The target is a bacterial HEPN domain-containing protein: MKTKSEHISFWVEQSIDDWKAVHTLFNGKNYLQSLFFAHLVVEKLCKSVWIKYNTENVPPRTHNLVFLLSSTPIKLAEEKSEFLLTLNRFQLEGRYPDYLTKIQNICTEEFASSIINSTNELRIWLLENLQ

The starting binder is a nanobody, numbered sequentially along its chain: DVQLVESGGGLVQPGGSLRLSCAASGFTDREVILGWFRQAPGKEREFIGAIFLLLNVTYYAVSEKGRFTISRDNSKNTLYLQMNSLRPEDTAVYYCAAIFLVSDRNPDGLEEYWGQGTLVTVSS

All structures and changes in binding described here are computed, not measured.

The first trial changes the binder's leucine 54, which rests against the target's Glu82 and Phe83, to aspartate. Is the variant predicted to bind more strongly than the starting design? No, far more weakly, and it cannot be placed reliably on the target. Aspartate probably gives up nonpolar contact with Phe83 while bringing a repelling charge near Glu82.

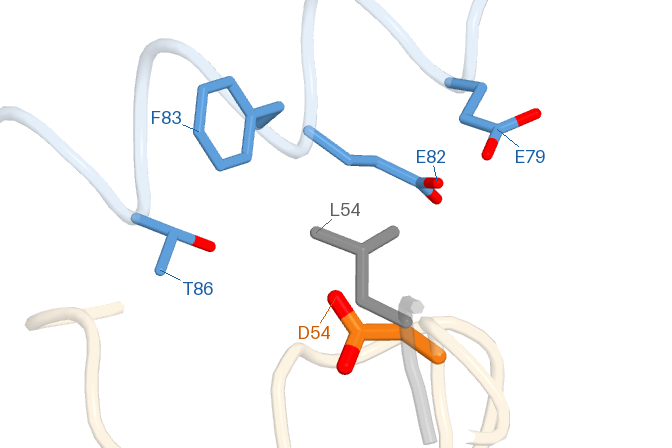
Leucine 54 to aspartate, overlaid on the earlier pose, with the old side chain gray, the new one orange, and target Glu79, Glu82, Phe83 and Thr86 blue. In every panel, a dashed line is a polar contact in that particular model; the text goes by what most predictions agree on, which may be fewer bonds.

Next, glutamate 31 changes to asparagine and aspartate 104 to glutamate. The binder's Glu31, in CDR1, lies against the like-charged target Glu82, while Asp104 has no lasting contact. What is the predicted effect on binding? Positive, and this becomes the running best. Asn31 hydrogen-bonds to the target's Thr86 and the backbone of Glu82. Trading repulsion for hydrogen bonds is a plausible reason, though neither change is tested alone.

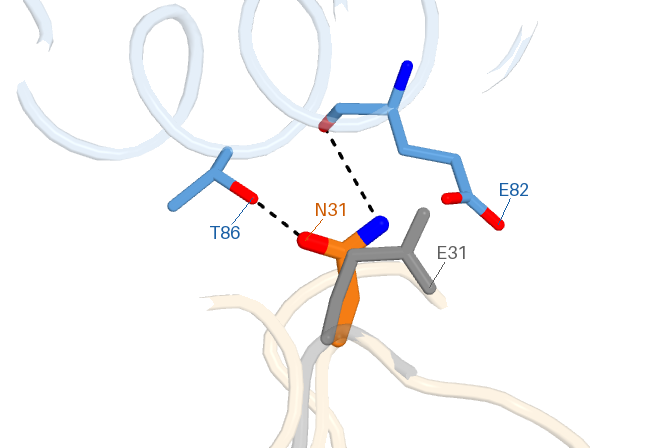
Glutamate 31 to asparagine, with target Glu82 and Thr86.

In the binder's CDR3, Val102 touches target Leu85, and Glu112 forms a salt bridge with target Lys102. Is predicted binding diminished by changing valine 102 to glycine and glutamate 112 to aspartate? No, it is enhanced, and both are kept. Asp112 retains the salt bridge, and the backbones of binder Gly102 and Leu110 hydrogen-bond to target Arg89 and Lys102, respectively. Together, the smaller residues may let the loop settle more comfortably.

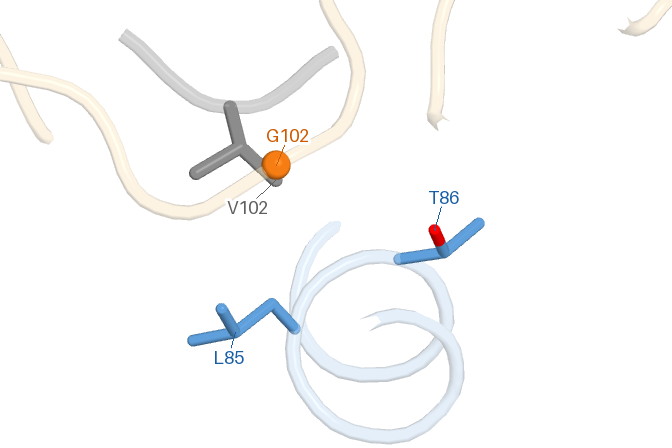
Valine 102 to glycine, with target Leu85 and Thr86.

Now take arginine 30 to leucine and leucine 101 to tyrosine. The binder's Arg30 forms a salt bridge with target Glu82; its Leu101 touches target Thr86 and Phe111 and bonds through its backbone to Arg89. Does the pair raise, lower or preserve predicted binding? It lowers it sharply and is dropped. No dependable bound arrangement emerges, so the lost charge pair and crowding by tyrosine are only candidate causes.

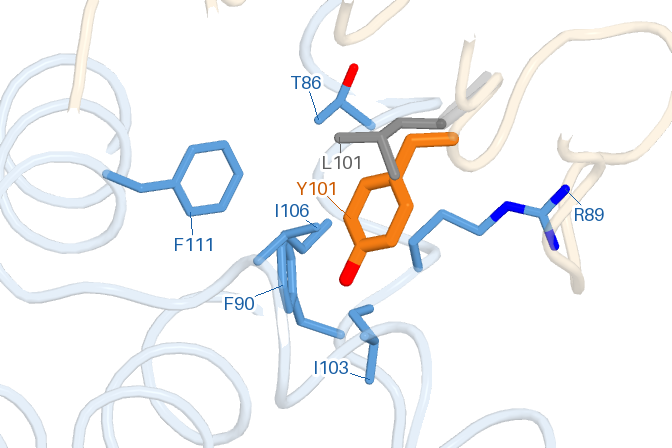
Leucine 101 to tyrosine, overlaid on the earlier pose, with target Thr86, Arg89, Phe90, Ile103, Ile106 and Phe111.

The binder's Arg105 makes no consistent contact with the target. Is changing arginine 105 to serine expected to make the binder stickier? No, about equally sticky, so arginine stays. Serine finds no partner either, suggesting that this side chain contributes little.

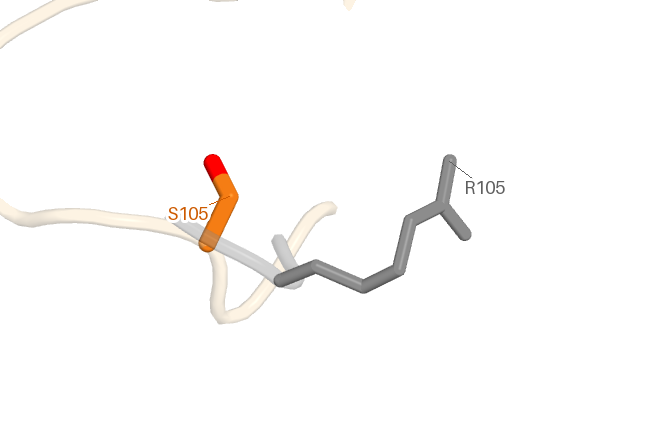
Arginine 105 to serine, with no target residue close enough to draw.

In CDR2, valine 57, which sits against target Ser114, changes to isoleucine. Is this variant predicted to be a stronger binder than the running best? Yes, stronger, and it takes over. Ile57 reaches target Phe111 as well as Ser114, and the backbone of binder Tyr60 gains a hydrogen bond to target Glu110. The extra carbon probably fills space beside the aromatic ring.

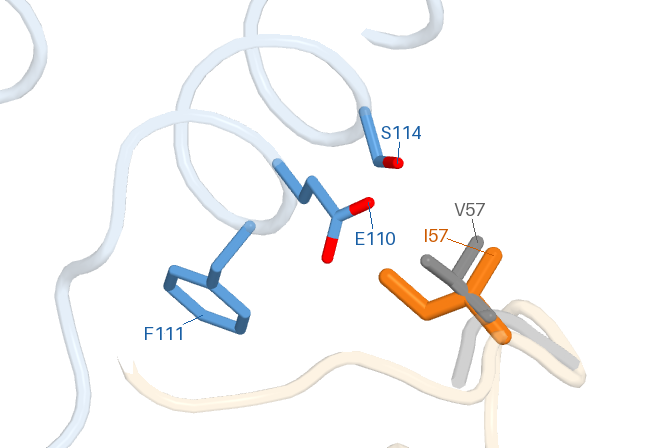
Valine 57 to isoleucine, with target Glu110, Phe111 and Ser114.

The binder's Asn106 only grazes target Arg89. What effect does asparagine 106 to serine have on modelled binding? A neutral one, and the change is left behind. Serine holds no regular contact, so the original touch was probably worth little.

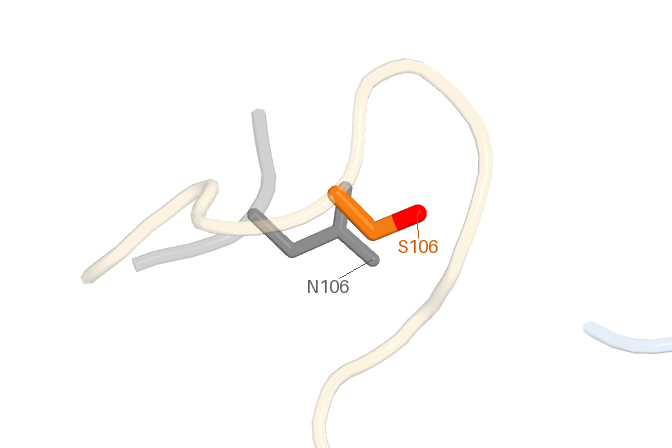
Asparagine 106 to serine, with no target residue within drawing range.

The backbone of binder Pro107 hydrogen-bonds to target Arg95. Does proline 107 to aspartate diminish predicted binding? No, it is about the same, and proline remains. Asp107 has no stable contact, and backbone bonds from binder Tyr60 and Leu101 also disappear. The contacts do not explain why these losses are tolerated.

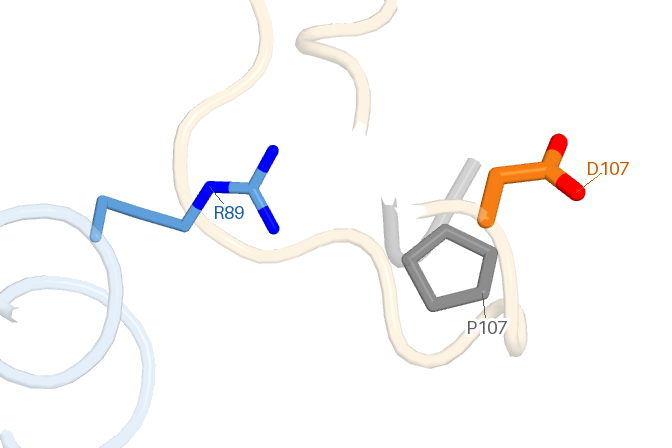
Proline 107 to aspartate, with target Arg89.

Consider arginine 30 to lysine with leucine 54 to tyrosine, replacing the salt-bridge partner of target Glu82 and a residue lying against target Glu82 and Phe83. Is computed binding raised, lowered or preserved? Lowered, so neither is kept. Lys30 loses the bridge, while Tyr54 contacts target Glu79 and Phe83 and hydrogen-bonds to the Glu79 backbone. The binder's Phe52 and Ile57 lose some packing, so the larger ring may displace CDR2, though the missing bridge could matter too.

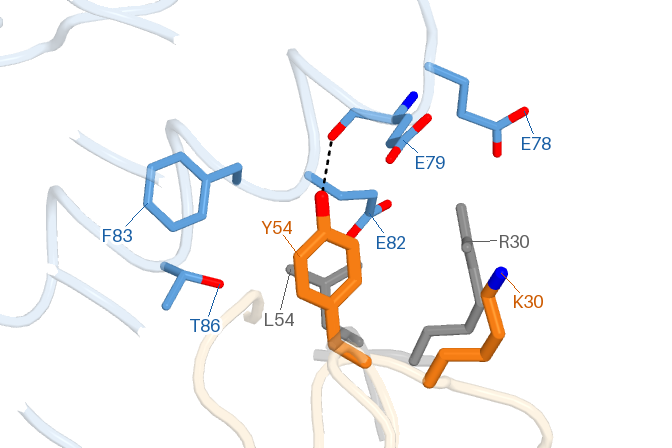
Leucine 54 to tyrosine and arginine 30 to lysine, with target Glu78, Glu79, Glu82, Phe83 and Thr86.

The binder's Tyr59 covers target Thr108, Glu110 and Phe111 and hydrogen-bonds to the Ile106 backbone. Its Leu110 nestles among target Tyr99, Lys102 and Ile103, with a backbone bond to Lys102. Do tyrosine 59 to isoleucine and leucine 110 to glutamate make the binder stickier? No, it is predicted to be far less sticky, and both are discarded. Ile59 keeps only Thr108 and Phe111, and the new glutamate lies against target Arg89 instead of the leucine's partners. Losing the tyrosine's reach and putting charge on a largely nonpolar patch could both hurt.

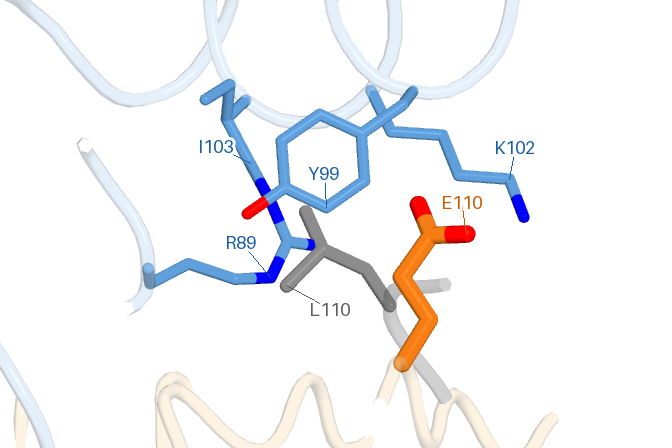
Leucine 110 to glutamate, with target Arg89, Tyr99, Lys102 and Ile103.

The binder's Asp112 touches target Lys102 and forms a salt bridge with it. Does aspartate 112 to glutamate give a stronger predicted binder than the running best? No, a weaker one, so aspartate stays. Glutamate still touches Lys102 but loses the bridge. It made that bridge in an earlier design, so its extra length may be awkward only in the present loop.

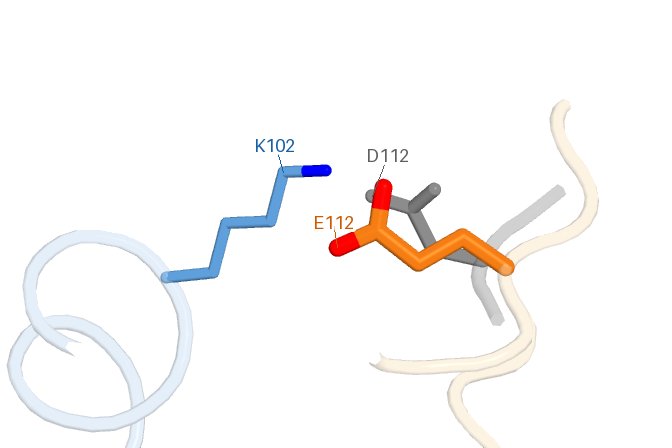
Aspartate 112 to glutamate, with target Lys102.

Next comes leucine 110 to tryptophan, where the binder meets target Tyr99, Lys102 and Ile103. What is the predicted effect on binding? Neutral, and leucine is retained. Tryptophan covers the same residues, while binder Asp112 loses its salt bridge. The broader nonpolar surface may offset that loss.

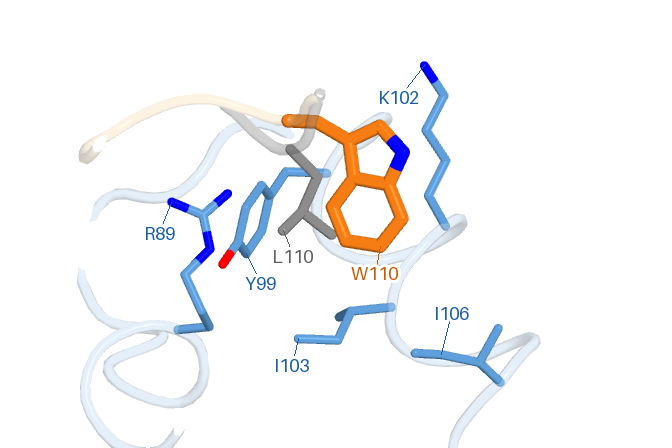
Leucine 110 to tryptophan, with target Arg89, Tyr99, Lys102, Ile103 and Ile106.

The binder's Leu54 lies on target Glu82 and Phe83, and its Leu55 on target Ser114 and Ser118. Is modelled binding diminished by leucine 54 to phenylalanine with leucine 55 to valine? Yes, greatly, and both leucines stay. The variant has no trustworthy placement on the target. Since both replacements are nonpolar, shape probably matters at one or both positions.

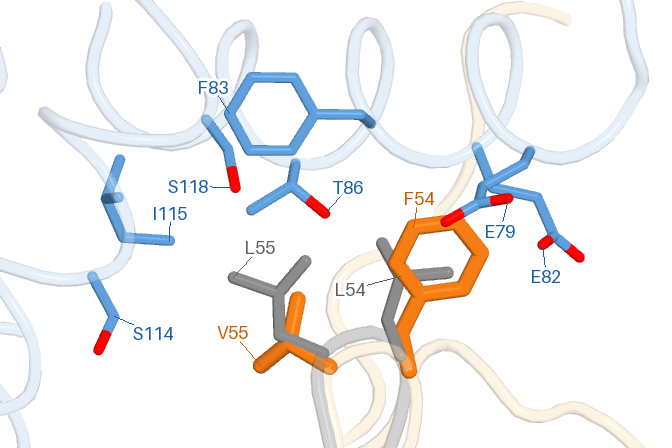
Leucine 54 to phenylalanine and leucine 55 to valine, overlaid on the earlier pose, with target Glu79, Glu82, Phe83, Thr86, Ser114, Ile115 and Ser118.

Arginine 30 to histidine and aspartate 112 to asparagine alter the binder's salt-bridge partners for target Glu82 and Lys102. Do they raise, lower or preserve predicted binding? They lower it and are set aside. His30 touches and hydrogen-bonds to Glu82, while Asn112 merely brushes Lys102. Polar groups seem to be poor substitutes for full charges here, though the cost cannot be divided between the sites.

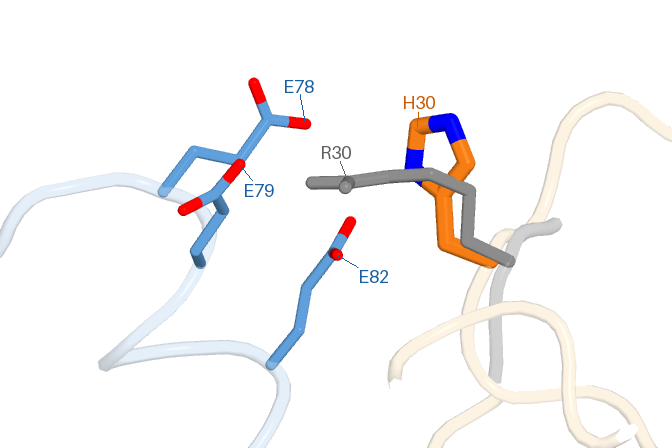
Arginine 30 to histidine, with target Glu78, Glu79 and Glu82.

The binder's Gly102 now just skims target Leu85, and its Asp112 pairs with target Lys102. Are glycine 102 to valine and aspartate 112 to glutamate expected to make it stickier? No, less sticky, and the running best stands. Val102 regains packing against Leu85, but Glu112 lacks the salt bridge. The glutamate change was unfavorable alone, so valine need not be to blame.

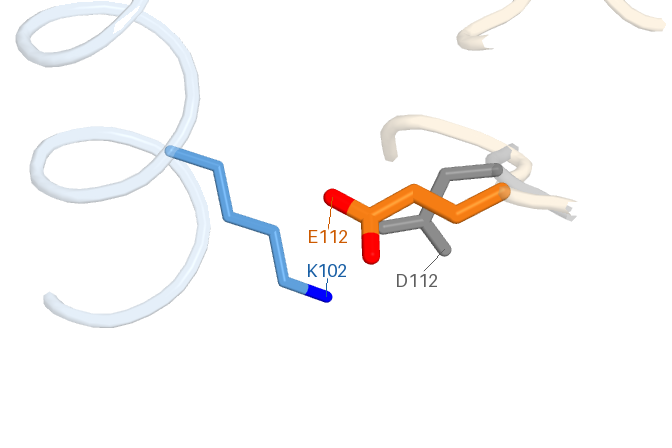
Aspartate 112 to glutamate, shown beside target Lys102.

The binder's Phe52 presses against target Thr86, Phe111 and Ile115, and its Leu110 against target Tyr99, Lys102 and Ile103. With phenylalanine 52 to histidine and leucine 110 to isoleucine, is predicted binding stronger than in the running best? No, far weaker, and neither is adopted. Ile110 preserves the leucine's contacts, but His52 scarcely reaches Thr86 and Phe111, and neighboring CDR2 residues lose packing. This points toward the smaller, more polar histidine, although the trial does not isolate it.

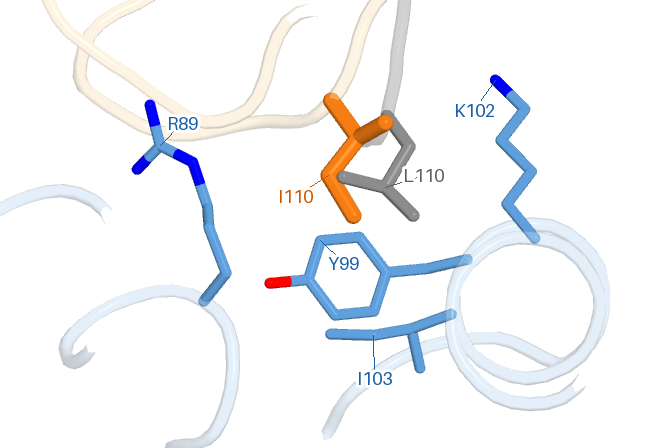
Leucine 110 to isoleucine, with target Arg89, Tyr99, Lys102 and Ile103.

Tyrosine 59 to leucine replaces the binder residue that spans target Thr108, Glu110 and Phe111 and bonds to the Ile106 backbone. What is the effect on computed binding? Negative, so tyrosine stays. Leu59 touches only Ile106 and Thr108 and has no hydroxyl for the hydrogen bond. The site appears to favor a broad ring with a polar tip.

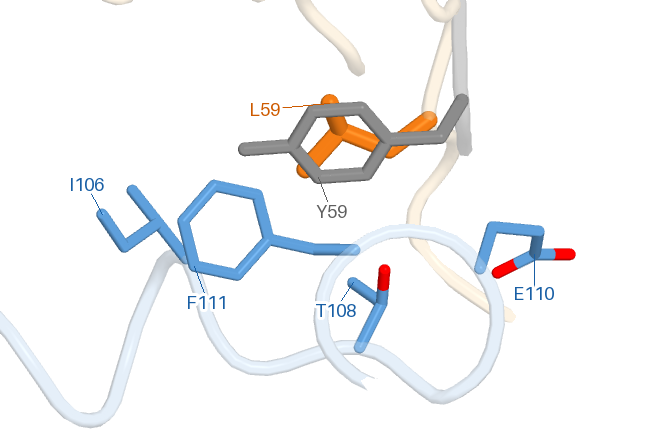
Tyrosine 59 to leucine, with target Ile106, Thr108, Glu110 and Phe111.

The binder's Asp29, in CDR1, has no persistent target contact. Is predicted binding diminished by aspartate 29 to serine? No, it is enhanced, and the change is kept. Ser29 has no steady partner either, but binder Asn31 gains a hydrogen bond to target Glu82, and binder Leu101 settles against target Thr86 and Arg89. The benefit is probably indirect, perhaps from removing negative charge from a loop facing Glu82.

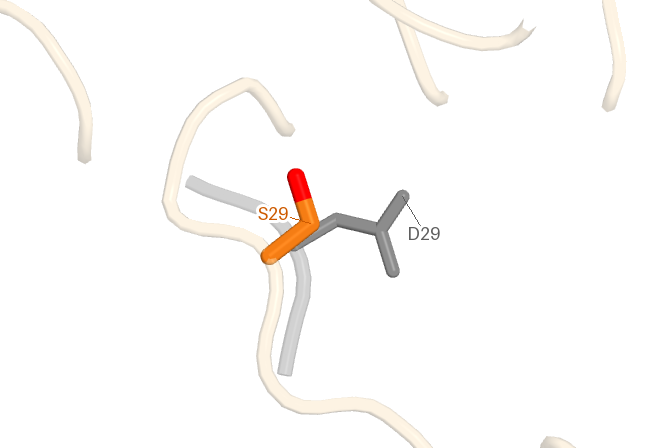
Aspartate 29 to serine, with no target residue near enough to show.

This design is the best overall, with a confidently modelled interface and far better predicted binding than the start. It carries aspartate 29 to serine, glutamate 31 to asparagine, valine 57 to isoleucine, valine 102 to glycine, aspartate 104 to glutamate and glutamate 112 to aspartate.

Its sequence is: DVQLVESGGGLVQPGGSLRLSCAASGFTSRNVILGWFRQAPGKEREFIGAIFLLLNITYYAVSEKGRFTISRDNSKNTLYLQMNSLRPEDTAVYYCAAIFLGSERNPDGLEDYWGQGTLVTVSS

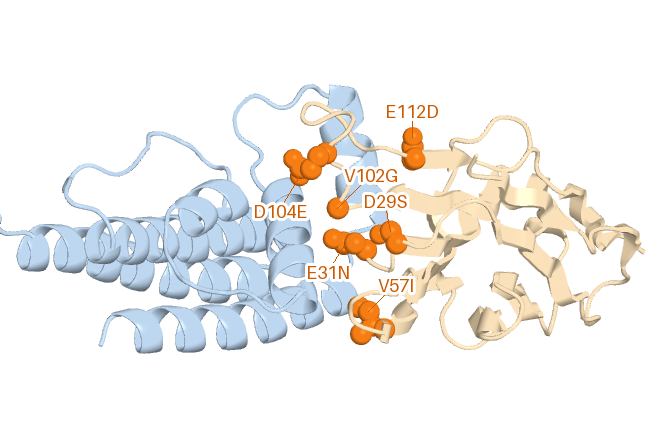
The final complex, with the target pale blue, the binder pale orange and side chains that differ from the start as orange spheres.

Against this target, the predictions favor a closely fitted, largely nonpolar CDR2. The binder's Phe52, Ile57 and Tyr59 gather around target Phe111, with the tyrosine adding a hydrogen bond, while Leu54 and Leu55 extend the contact along the target's helices. In CDR1, they favor neutral polar residues at binder positions 29 and 31, in the loop facing target Glu82. Arg30 is also worth retaining, though it was only ever replaced alongside other changes.

In CDR3, the predictions favor a nonpolar residue at binder position 110, where leucine and tryptophan do about equally well, and Asp112 opposite target Lys102, in a loop that also carries Gly102. Binder positions 105 to 107 each tolerate the substitution tried. The predictions argue against aspartate at 54, an aliphatic residue at 59 and glutamate at 112 in this loop. Less certainly, because the changes came in pairs, they also discourage aromatic rings at 54 or 101, histidine at 52 and negative charge at 110.